Researcher: The target is the ricin B-type lectin domain of calcium up-regulated protein E from Dictyostelium discoideum: KPKYSFAAKSLFKGSNNITPYYLSTSNTFQCVASESIQTWLLSDDGHIFTSSGNFVLDVSSGGYFVELVQLNSNSKTQIWTIDTTNNKIQNQGNGKYLDIDNLNIYVAPLNGNATQQWTTF

The starting design is a 79-residue minibinder: MNLEKLFLKAGLSKESAEKYGKILAEFLEETGFNPEVTLDEFVEFVMKEVPEEEIDKDIKGIMNAFDAAKKELKALKAQ

The two are predicted to dock like this:
Amino acid sequence: KPKYSFAAKSLFKGSNNITPYYLSTSNTFQCVASESIQTWLLSDDGHIFTSSGNFVLDVSSGGYFVELVQLNSNSKTQIWTIDTTNNKIQNQGNGKYLDIDNLNIYVAPLNGNATQQWTTF
Amino acid sequence: MNLEKLFLKAGLSKESAEKYGKILAEFLEETGFNPEVTLDEFVEFVMKEVPEEEIDKDIKGIMNAFDAAKKELKALKAQ
């Protein structure tokens, strides 16, 4: 299936109100916020793949963090909705929204904060 | 280290900080004070005693307090 390359930038800019934060990865297969842009691949069915295509985003076993795992086509927590109208990225398995606190990337219920606002490009 | 204080500094109420401080102490004892424990492992442990709706409200404080505790634990092991 076709995949579309994108990056995700948080509206949250930290205390200096200047520094952009992007959805990125750590060395431990977990998503983190980074000042460096990282590209991802979005499939038509809502999987978000690493640029290599080898891993997809899922929610961690504790239910709050975002990690890189092997594709499991039966998993709803591997399905995300990128809502460009409302600048939200929502996990379809638990209904929670991609969020940022300091450099942590996690999912939380809708809260109306800039930390849940993501521009994809 | 004073575990309750870490949760208080993270902005949680005194009641929540007392609860999570005790749970974190139990978690660290059960894992042998292993500095490589993860936040996700701790949250799974918390879910055994705390309902998800309460964790949702406290998750920012939990993340920040656990990061502080892990840094202290790594500093102690490095000495």
């Amino acid at each position: 299936k076709p995949k579309y390359s994108f990056a995700a930038k948080s509206l949250f800019k930290g205390s200096n109100n200047i520094t952009p934060y992007y959805l990125s990865t750590s060395n431990t297969f977990q998503c983190v916020a980074s000042e460096s842009i990282q590209t991802w691949l979005l499939s038509d069915d809502g999987h978000i793949f690493t640029s290599s295509g080898n891993f997809v985003l899922d929610v961690s076993s504790g239910g709050y963090f975002v990690e890189l795992v092997q594709l499991n086509s039966n998993s709803k927590t591997q399905i995300w909705t990128i809502d460009t109208t409302n600048n939200k990225i929502q996990n379809q398995g638990n209904g929670k929204y991609l969020d940022i606190d300091n450099l942590n990337i996690y999912v939380a219920p809708l809260n109306g904060n800039a930390t849940q606002q993501w521009t994809t490009f | 280290m004073n575990l309750e204080k870490l949760f208080l500094k993270a902005g949680l109420s005194k009641e929540s900080a007392e609860k999570y401080g005790k749970i974190l102490a139990e978690f660290l004892e059960e894992t042998g004070f292993n500095p490589e424990v993860t936040l996700d492992e701790f949250v799974e442990f918390v879910m055994k005693e705390v309902p998800e709706e309460e964790i949702d409200k406290d998750i920012k404080g939990i993340m920040n307090a656990f990061d502080a505790a892990k840094k202290e634990l790594k500093a102690l092991k490095a000495q």

Where do they meet?

Modeller: Binder helices 3 and 4 cover the target loop from Ser60 to Phe65. Helix 4 also reaches the target's Lys96, Asp101 and Tyr106 in strands, and Asn102 and Pro109 in loops. All structures and shifts in binding here are computed, not measured.

Researcher: The first step pairs p.Ile55Met with p.Lys60Met in helix 4, where Ile55 rests on target Tyr64 and Lys60 on target Asp101. Would you expect a looser hold?

Modeller: Yes, the predicted hold loosens, so the start remains the parent sequence. No reliable binding arrangement emerges, and neither change can be blamed alone.

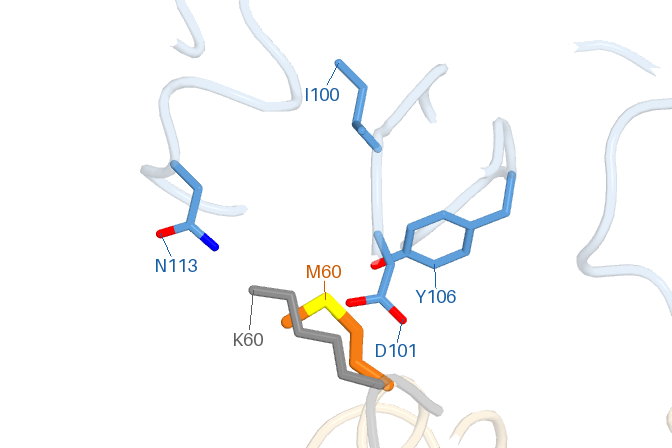
The p.Lys60Met change, with the old side chain gray, the new one orange, and target Ile100, Asp101, Tyr106 and Asn113 blue. These views use one predicted model apiece and draw its polar contacts as dashes; some don't hold up in repeat predictions, and the text doesn't count them.

Researcher: Glu44 in helix 3 hydrogen-bonds to target Ser61 and lies against it and Gly62. Could p.Glu44Lys boost binding?

Modeller: Yes, predicted binding rises greatly, and this becomes the parent sequence. Lysine keeps those contacts, while binder Lys60 now meets target Tyr106 and binder Asp67 hydrogen-bonds to target Asn104. A positive charge may better suit an area that already holds binder Asp40 and target Glu67.

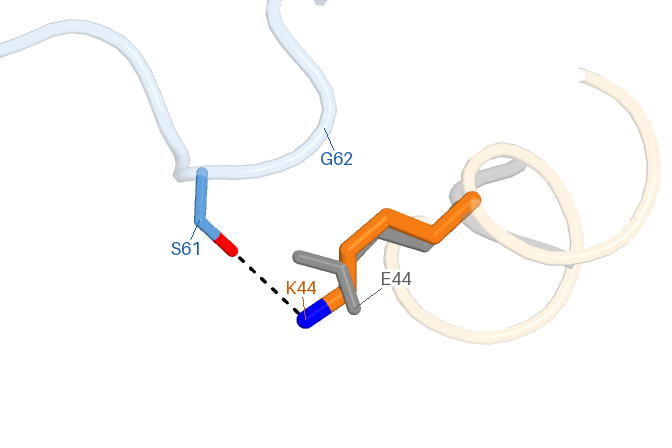
The p.Glu44Lys change beside target Ser61 and Gly62.

Researcher: Asp56 in helix 4 touches target Tyr64 and Pro109, hydrogen-bonds to that tyrosine and forms a salt bridge with target Lys96. Is the p.Asp56Met variant a poorer binder?

Modeller: Yes, far poorer in the prediction, with no dependable placement. Uncharged methionine cannot form the salt bridge, which probably matters.

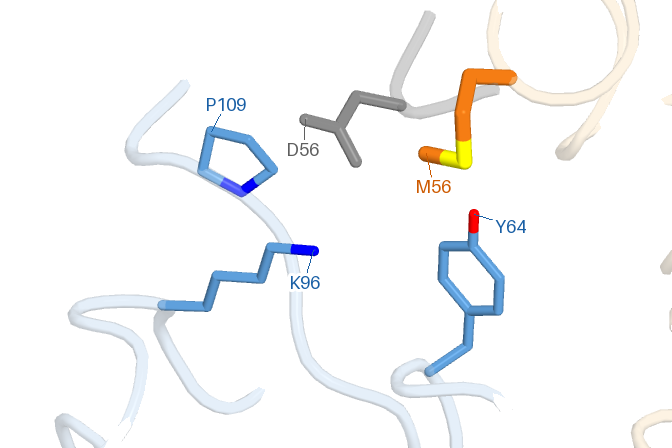
The p.Asp56Met change with target Tyr64, Lys96 and Pro109.

Researcher: Asp40 in helix 3 hydrogen-bonds to target Ser60, Ser61 and the Gly62 backbone, and leans on Phe65. Would p.Asp40Ser loosen the hold?

Modeller: Yes, the modelled hold loosens sharply. Serine keeps only the Ser60 bond, and binder Lys44 and Asp67 lose target Gly62 and Asn104, respectively. The carboxylate's network apparently outweighs any repulsion from target Glu67.

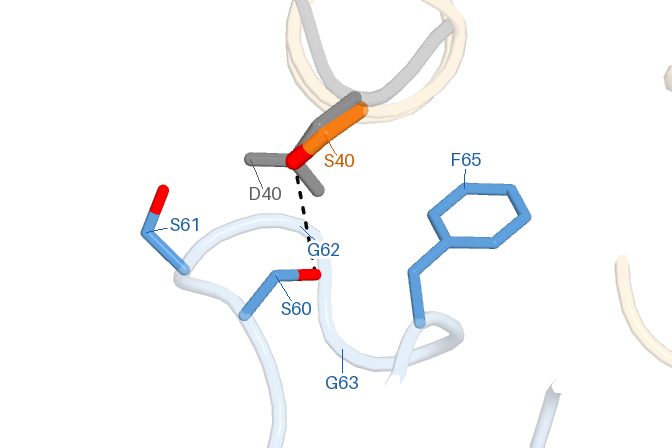
The p.Asp40Ser change with target Ser60, Ser61, Gly62 and Phe65.

Researcher: Leu39 in helix 3 sits against target Phe65. Glu52 in helix 4 has a salt bridge to target Lys96 and a backbone hydrogen bond with target Tyr64. Could p.Leu39Pro with p.Glu52Asp boost binding?

Modeller: No, predicted binding falls steeply. Proline still meets Phe65, but aspartate loses the bridge and only grazes Tyr64, and binder Asn64 loses its bond to target Asn102. Proline may strain the helix, or aspartate may be too short.

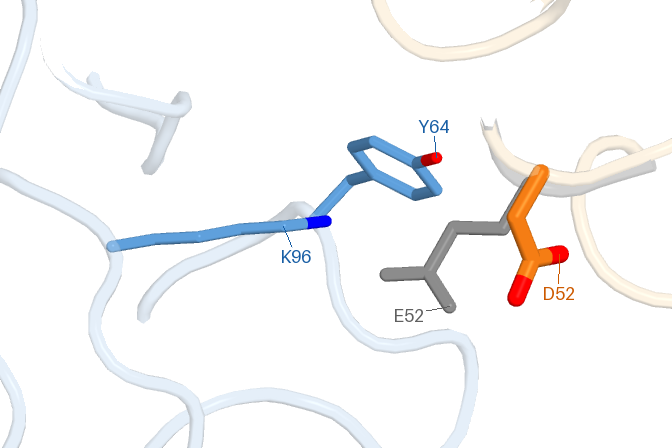
The p.Glu52Asp change with target Tyr64 and Lys96.

Researcher: Binder Glu52 and Asp56 both engage target Lys96 and Tyr64. Does p.Glu52Ser with p.Asp56Glu make a poorer binder?

Modeller: Yes, a much poorer one is predicted. Glu56 keeps the bridge and packing but not the hydrogen bond, while Ser52 hardly reaches Tyr64. Binder Lys44 loses packing against target Ser61, as do binder Ile59 and Lys60 against target Tyr106. One bridge may be insufficient, or the longer acid may displace the helix.

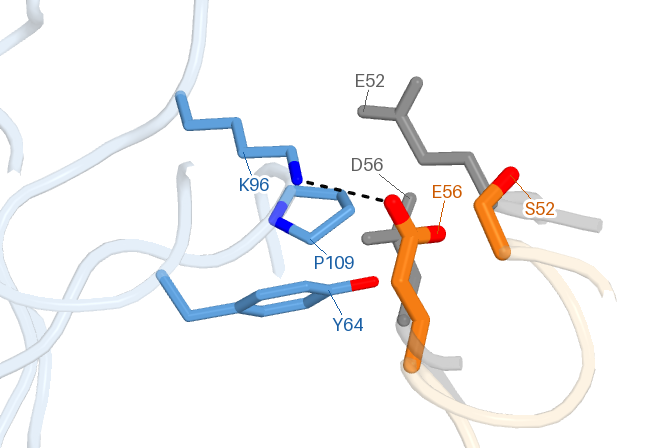
The p.Asp56Glu and p.Glu52Ser changes with target Tyr64, Lys96 and Pro109.

Researcher: Binder Lys60 lies against target Asp101 and Tyr106. Would you expect p.Lys60Phe to loosen the hold?

Modeller: Yes, the computed hold is far looser, and the binder's position becomes uncertain. Like methionine earlier, phenylalanine removes a positive charge that plausibly complements Asp101.

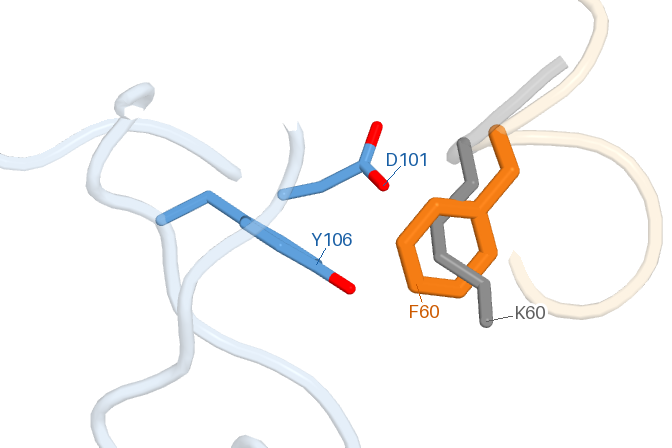
The p.Lys60Phe change with target Asp101 and Tyr106.

Researcher: Could p.Leu39Tyr boost binding where the binder's leucine meets target Phe65?

Modeller: No, it is expected to reduce binding greatly. Tyrosine still touches Phe65, but binder Asp67 loses its bond to target Asn104. The larger ring may shift the binder, though the contacts hardly explain so large a drop.

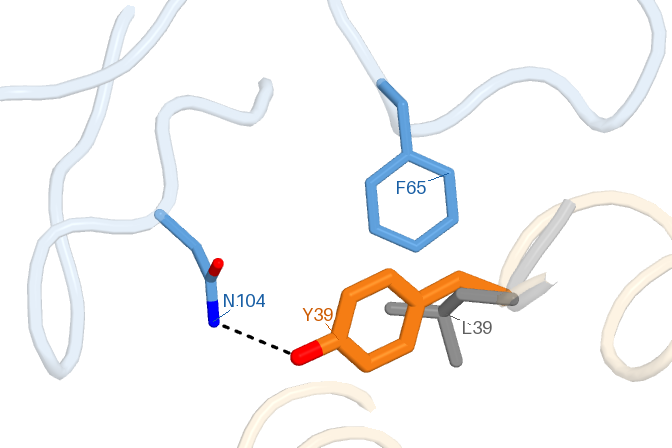
The p.Leu39Tyr change with target Phe65 and Asn104.

Researcher: With p.Glu52Trp, a large ring replaces the binder acid that engages target Lys96 and Tyr64. Is that a poorer binder than the parent sequence?

Modeller: Yes, far poorer by prediction, with no trustworthy complex. The lost charge and added bulk are both plausible causes.

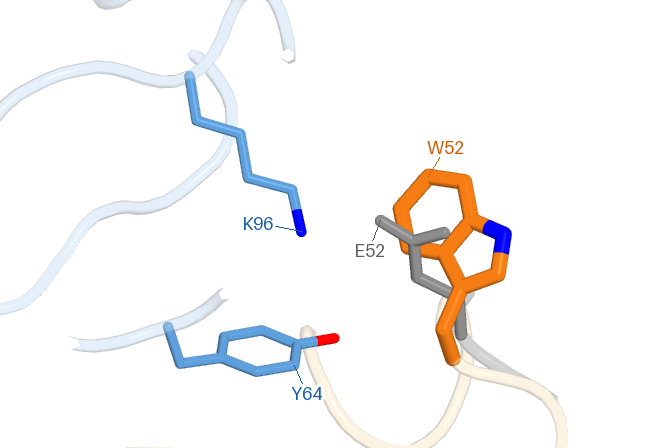
The p.Glu52Trp variant laid onto the earlier design's pose, with target Tyr64 and Lys96.

Researcher: Met47 in helix 3 touches target Gly62, and Asp67 in helix 4 hydrogen-bonds to target Asn104. Would p.Met47Gln with p.Asp67Leu loosen the hold?

Modeller: No, the predicted hold tightens, and both changes enter the parent sequence. Gln47 hydrogen-bonds to the Gly62 backbone, while Leu67 only brushes Asn104 and binder Glu52 loses its backbone bond with target Tyr64. The new bond may outweigh those losses, but this step isolates neither change.

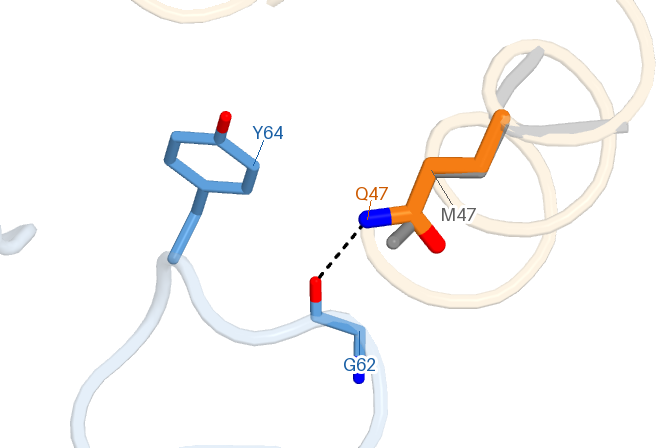
The p.Met47Gln change with target Gly62 and Tyr64.

Researcher: Val43 in helix 3 nestles against target Tyr64 and Phe65, and Ile59 in helix 4 against target Tyr64 and Tyr106. Could p.Val43Arg with p.Ile59Val boost binding?

Modeller: No, computed binding drops heavily, and no clear docking emerges. Arginine may crowd the aromatic patch, while valine may leave a gap.

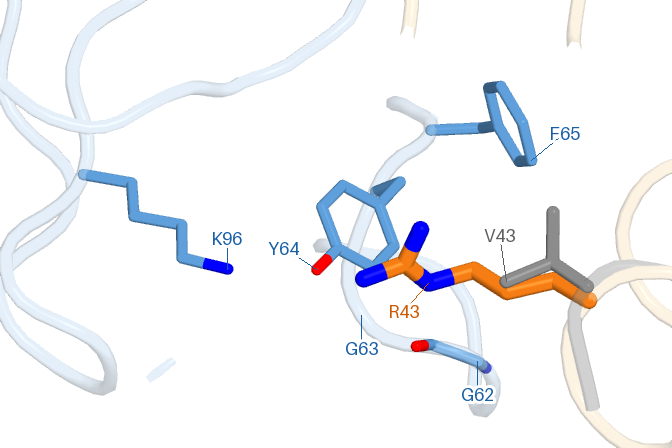
The p.Val43Arg change laid onto the earlier design's pose, with target Gly62, Gly63, Tyr64, Phe65 and Lys96.

Researcher: Binder Lys44 contacts target Ser61 and Gly62, and binder Glu52 pairs with target Lys96. Does p.Lys44Gly with p.Glu52Tyr give a poorer binder?

Modeller: Yes, the modelled binder is far poorer, and its contacts cannot be assigned reliably. Glycine removes a side chain and tends to destabilize helices, while tyrosine forfeits the salt bridge. Either could be responsible.

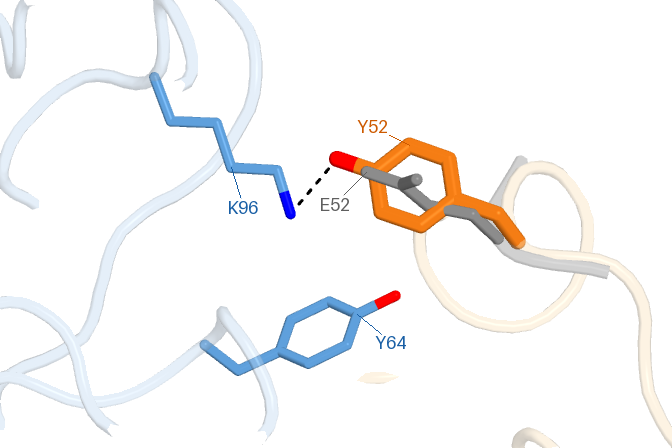
The p.Glu52Tyr change with target Tyr64 and Lys96.

Researcher: Binder Leu39 meets target Phe65, and binder Gln47 bonds to the target's Gly62 backbone. Would p.Leu39Tyr with p.Gln47Leu loosen the hold?

Modeller: Yes, a severe loosening is predicted, without a settled binding geometry. Leucine's side chain cannot make that bond, but Tyr39 was already costly alone, so leucine's share is unclear.

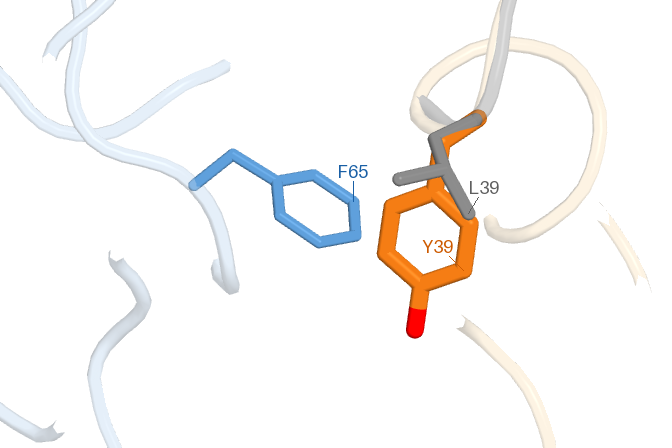
The p.Leu39Tyr change laid onto the earlier design's pose, with target Phe65.

Researcher: Phe33 sits in a binder loop and makes no consistent target contact. Could p.Phe33Asn boost binding?

Modeller: Yes, predicted binding improves, and the change joins the parent sequence. Asn33 has no lasting target contact either, and binder Met63 loses target Phe65, so contacts do not explain the gain. Asparagine may simply suit the loop better.

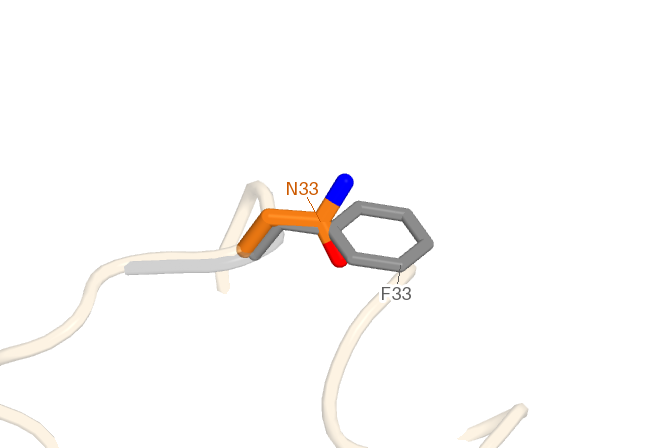
The p.Phe33Asn change, with no target residue near enough to draw.

Researcher: Binder Ile59 rests against target Tyr64 and Tyr106. Is the p.Ile59Tyr variant a poorer binder?

Modeller: Yes, it is computed to be much poorer. It touches both tyrosines, but binder Leu39 and Val43 lose target Phe65. The extra bulk may lever helix 3 away.

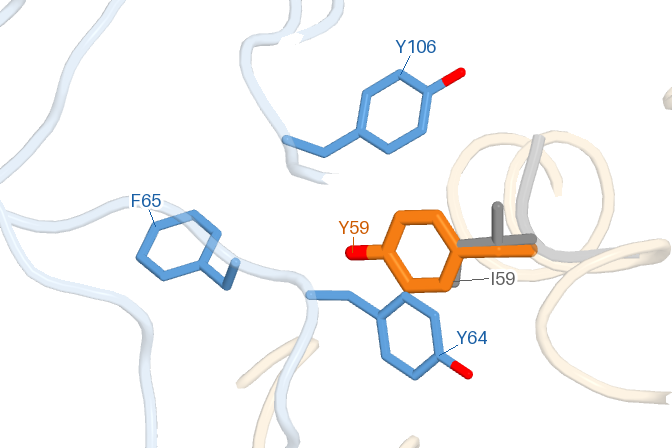
The p.Ile59Tyr change with target Tyr64, Phe65 and Tyr106.

Researcher: In this parent sequence, Asp40 still bonds to target Ser60, Ser61 and Gly62 and touches Phe65. Would p.Asp40Ser loosen the hold here?

Modeller: Yes, the predicted loss is again large. Serine only skims those residues. Binder Met63 regains target Phe65 and binder Asn64 bonds to target Asn102, but that apparently cannot replace the aspartate's network.

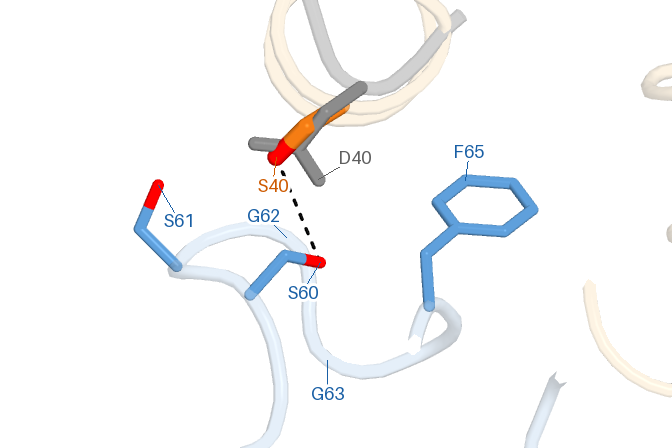
The p.Asp40Ser change beside target Ser60, Ser61, Gly62 and Phe65.

Researcher: Binder Val43 touches target Tyr64 and Phe65. Could p.Val43Leu boost binding?

Modeller: No, modelled binding is greatly reduced. Leucine keeps only Tyr64, and binder Asp40 loses its packing against target Ser60. Together with the arginine variant, this suggests little room for a longer side chain.

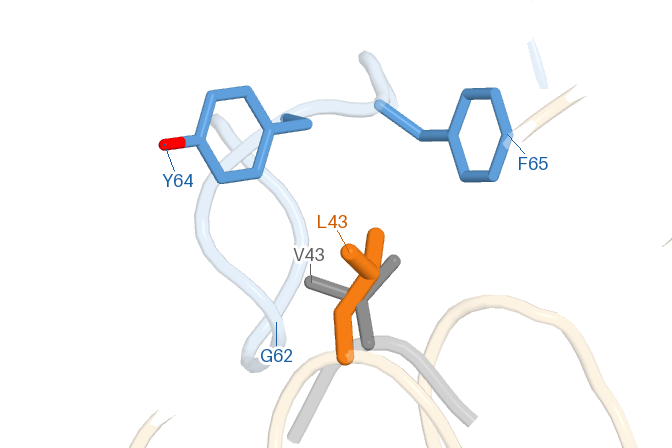
The p.Val43Leu change with target Gly62, Tyr64 and Phe65.

Researcher: Which design ranks highest overall?

Modeller: The one carrying p.Phe33Asn, p.Glu44Lys, p.Met47Gln and p.Asp67Leu. It is predicted to bind far better than the start, with a confidently modelled interface: MNLEKLFLKAGLSKESAEKYGKILAEFLEETGNNPEVTLDEFVKFVQKEVPEEEIDKDIKGIMNAFLAAKKELKALKAQ

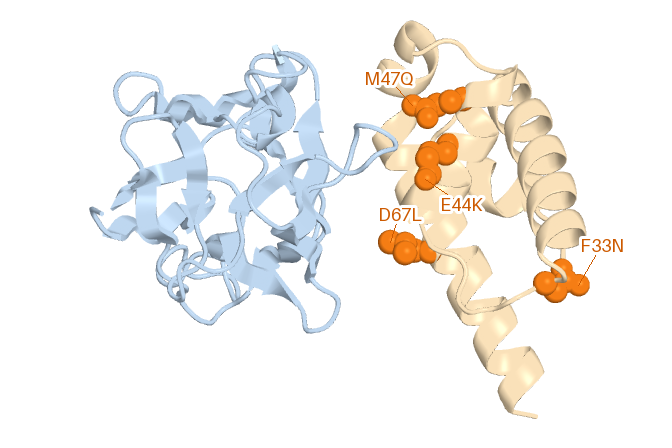
The whole final complex, with the target pale blue, the binder pale orange and side chains that differ from the start as orange spheres.

Researcher: What does this target want from a binder?

Modeller: The predictions favor hydrogen-bonding partners for target Ser60 to Gly62: binder Asp40, lysine over glutamate at 44, and possibly Gln47, which arrived with Leu67. They favor binder Glu52 and Asp56 against target Lys96, and binder Lys60 beside target Asp101. The target's Tyr64, Phe65 and Tyr106 appear best served by closely fitting aliphatic side chains, namely binder Leu39, Val43, Ile59 and, less certainly, Ile55. Away from the interface, asparagine is preferred to phenylalanine at binder position 33.

On the binder, the predictions argue against shortening Asp40, removing the charges at 52, 56 or 60, and adding bulk at 39, 43 or 59.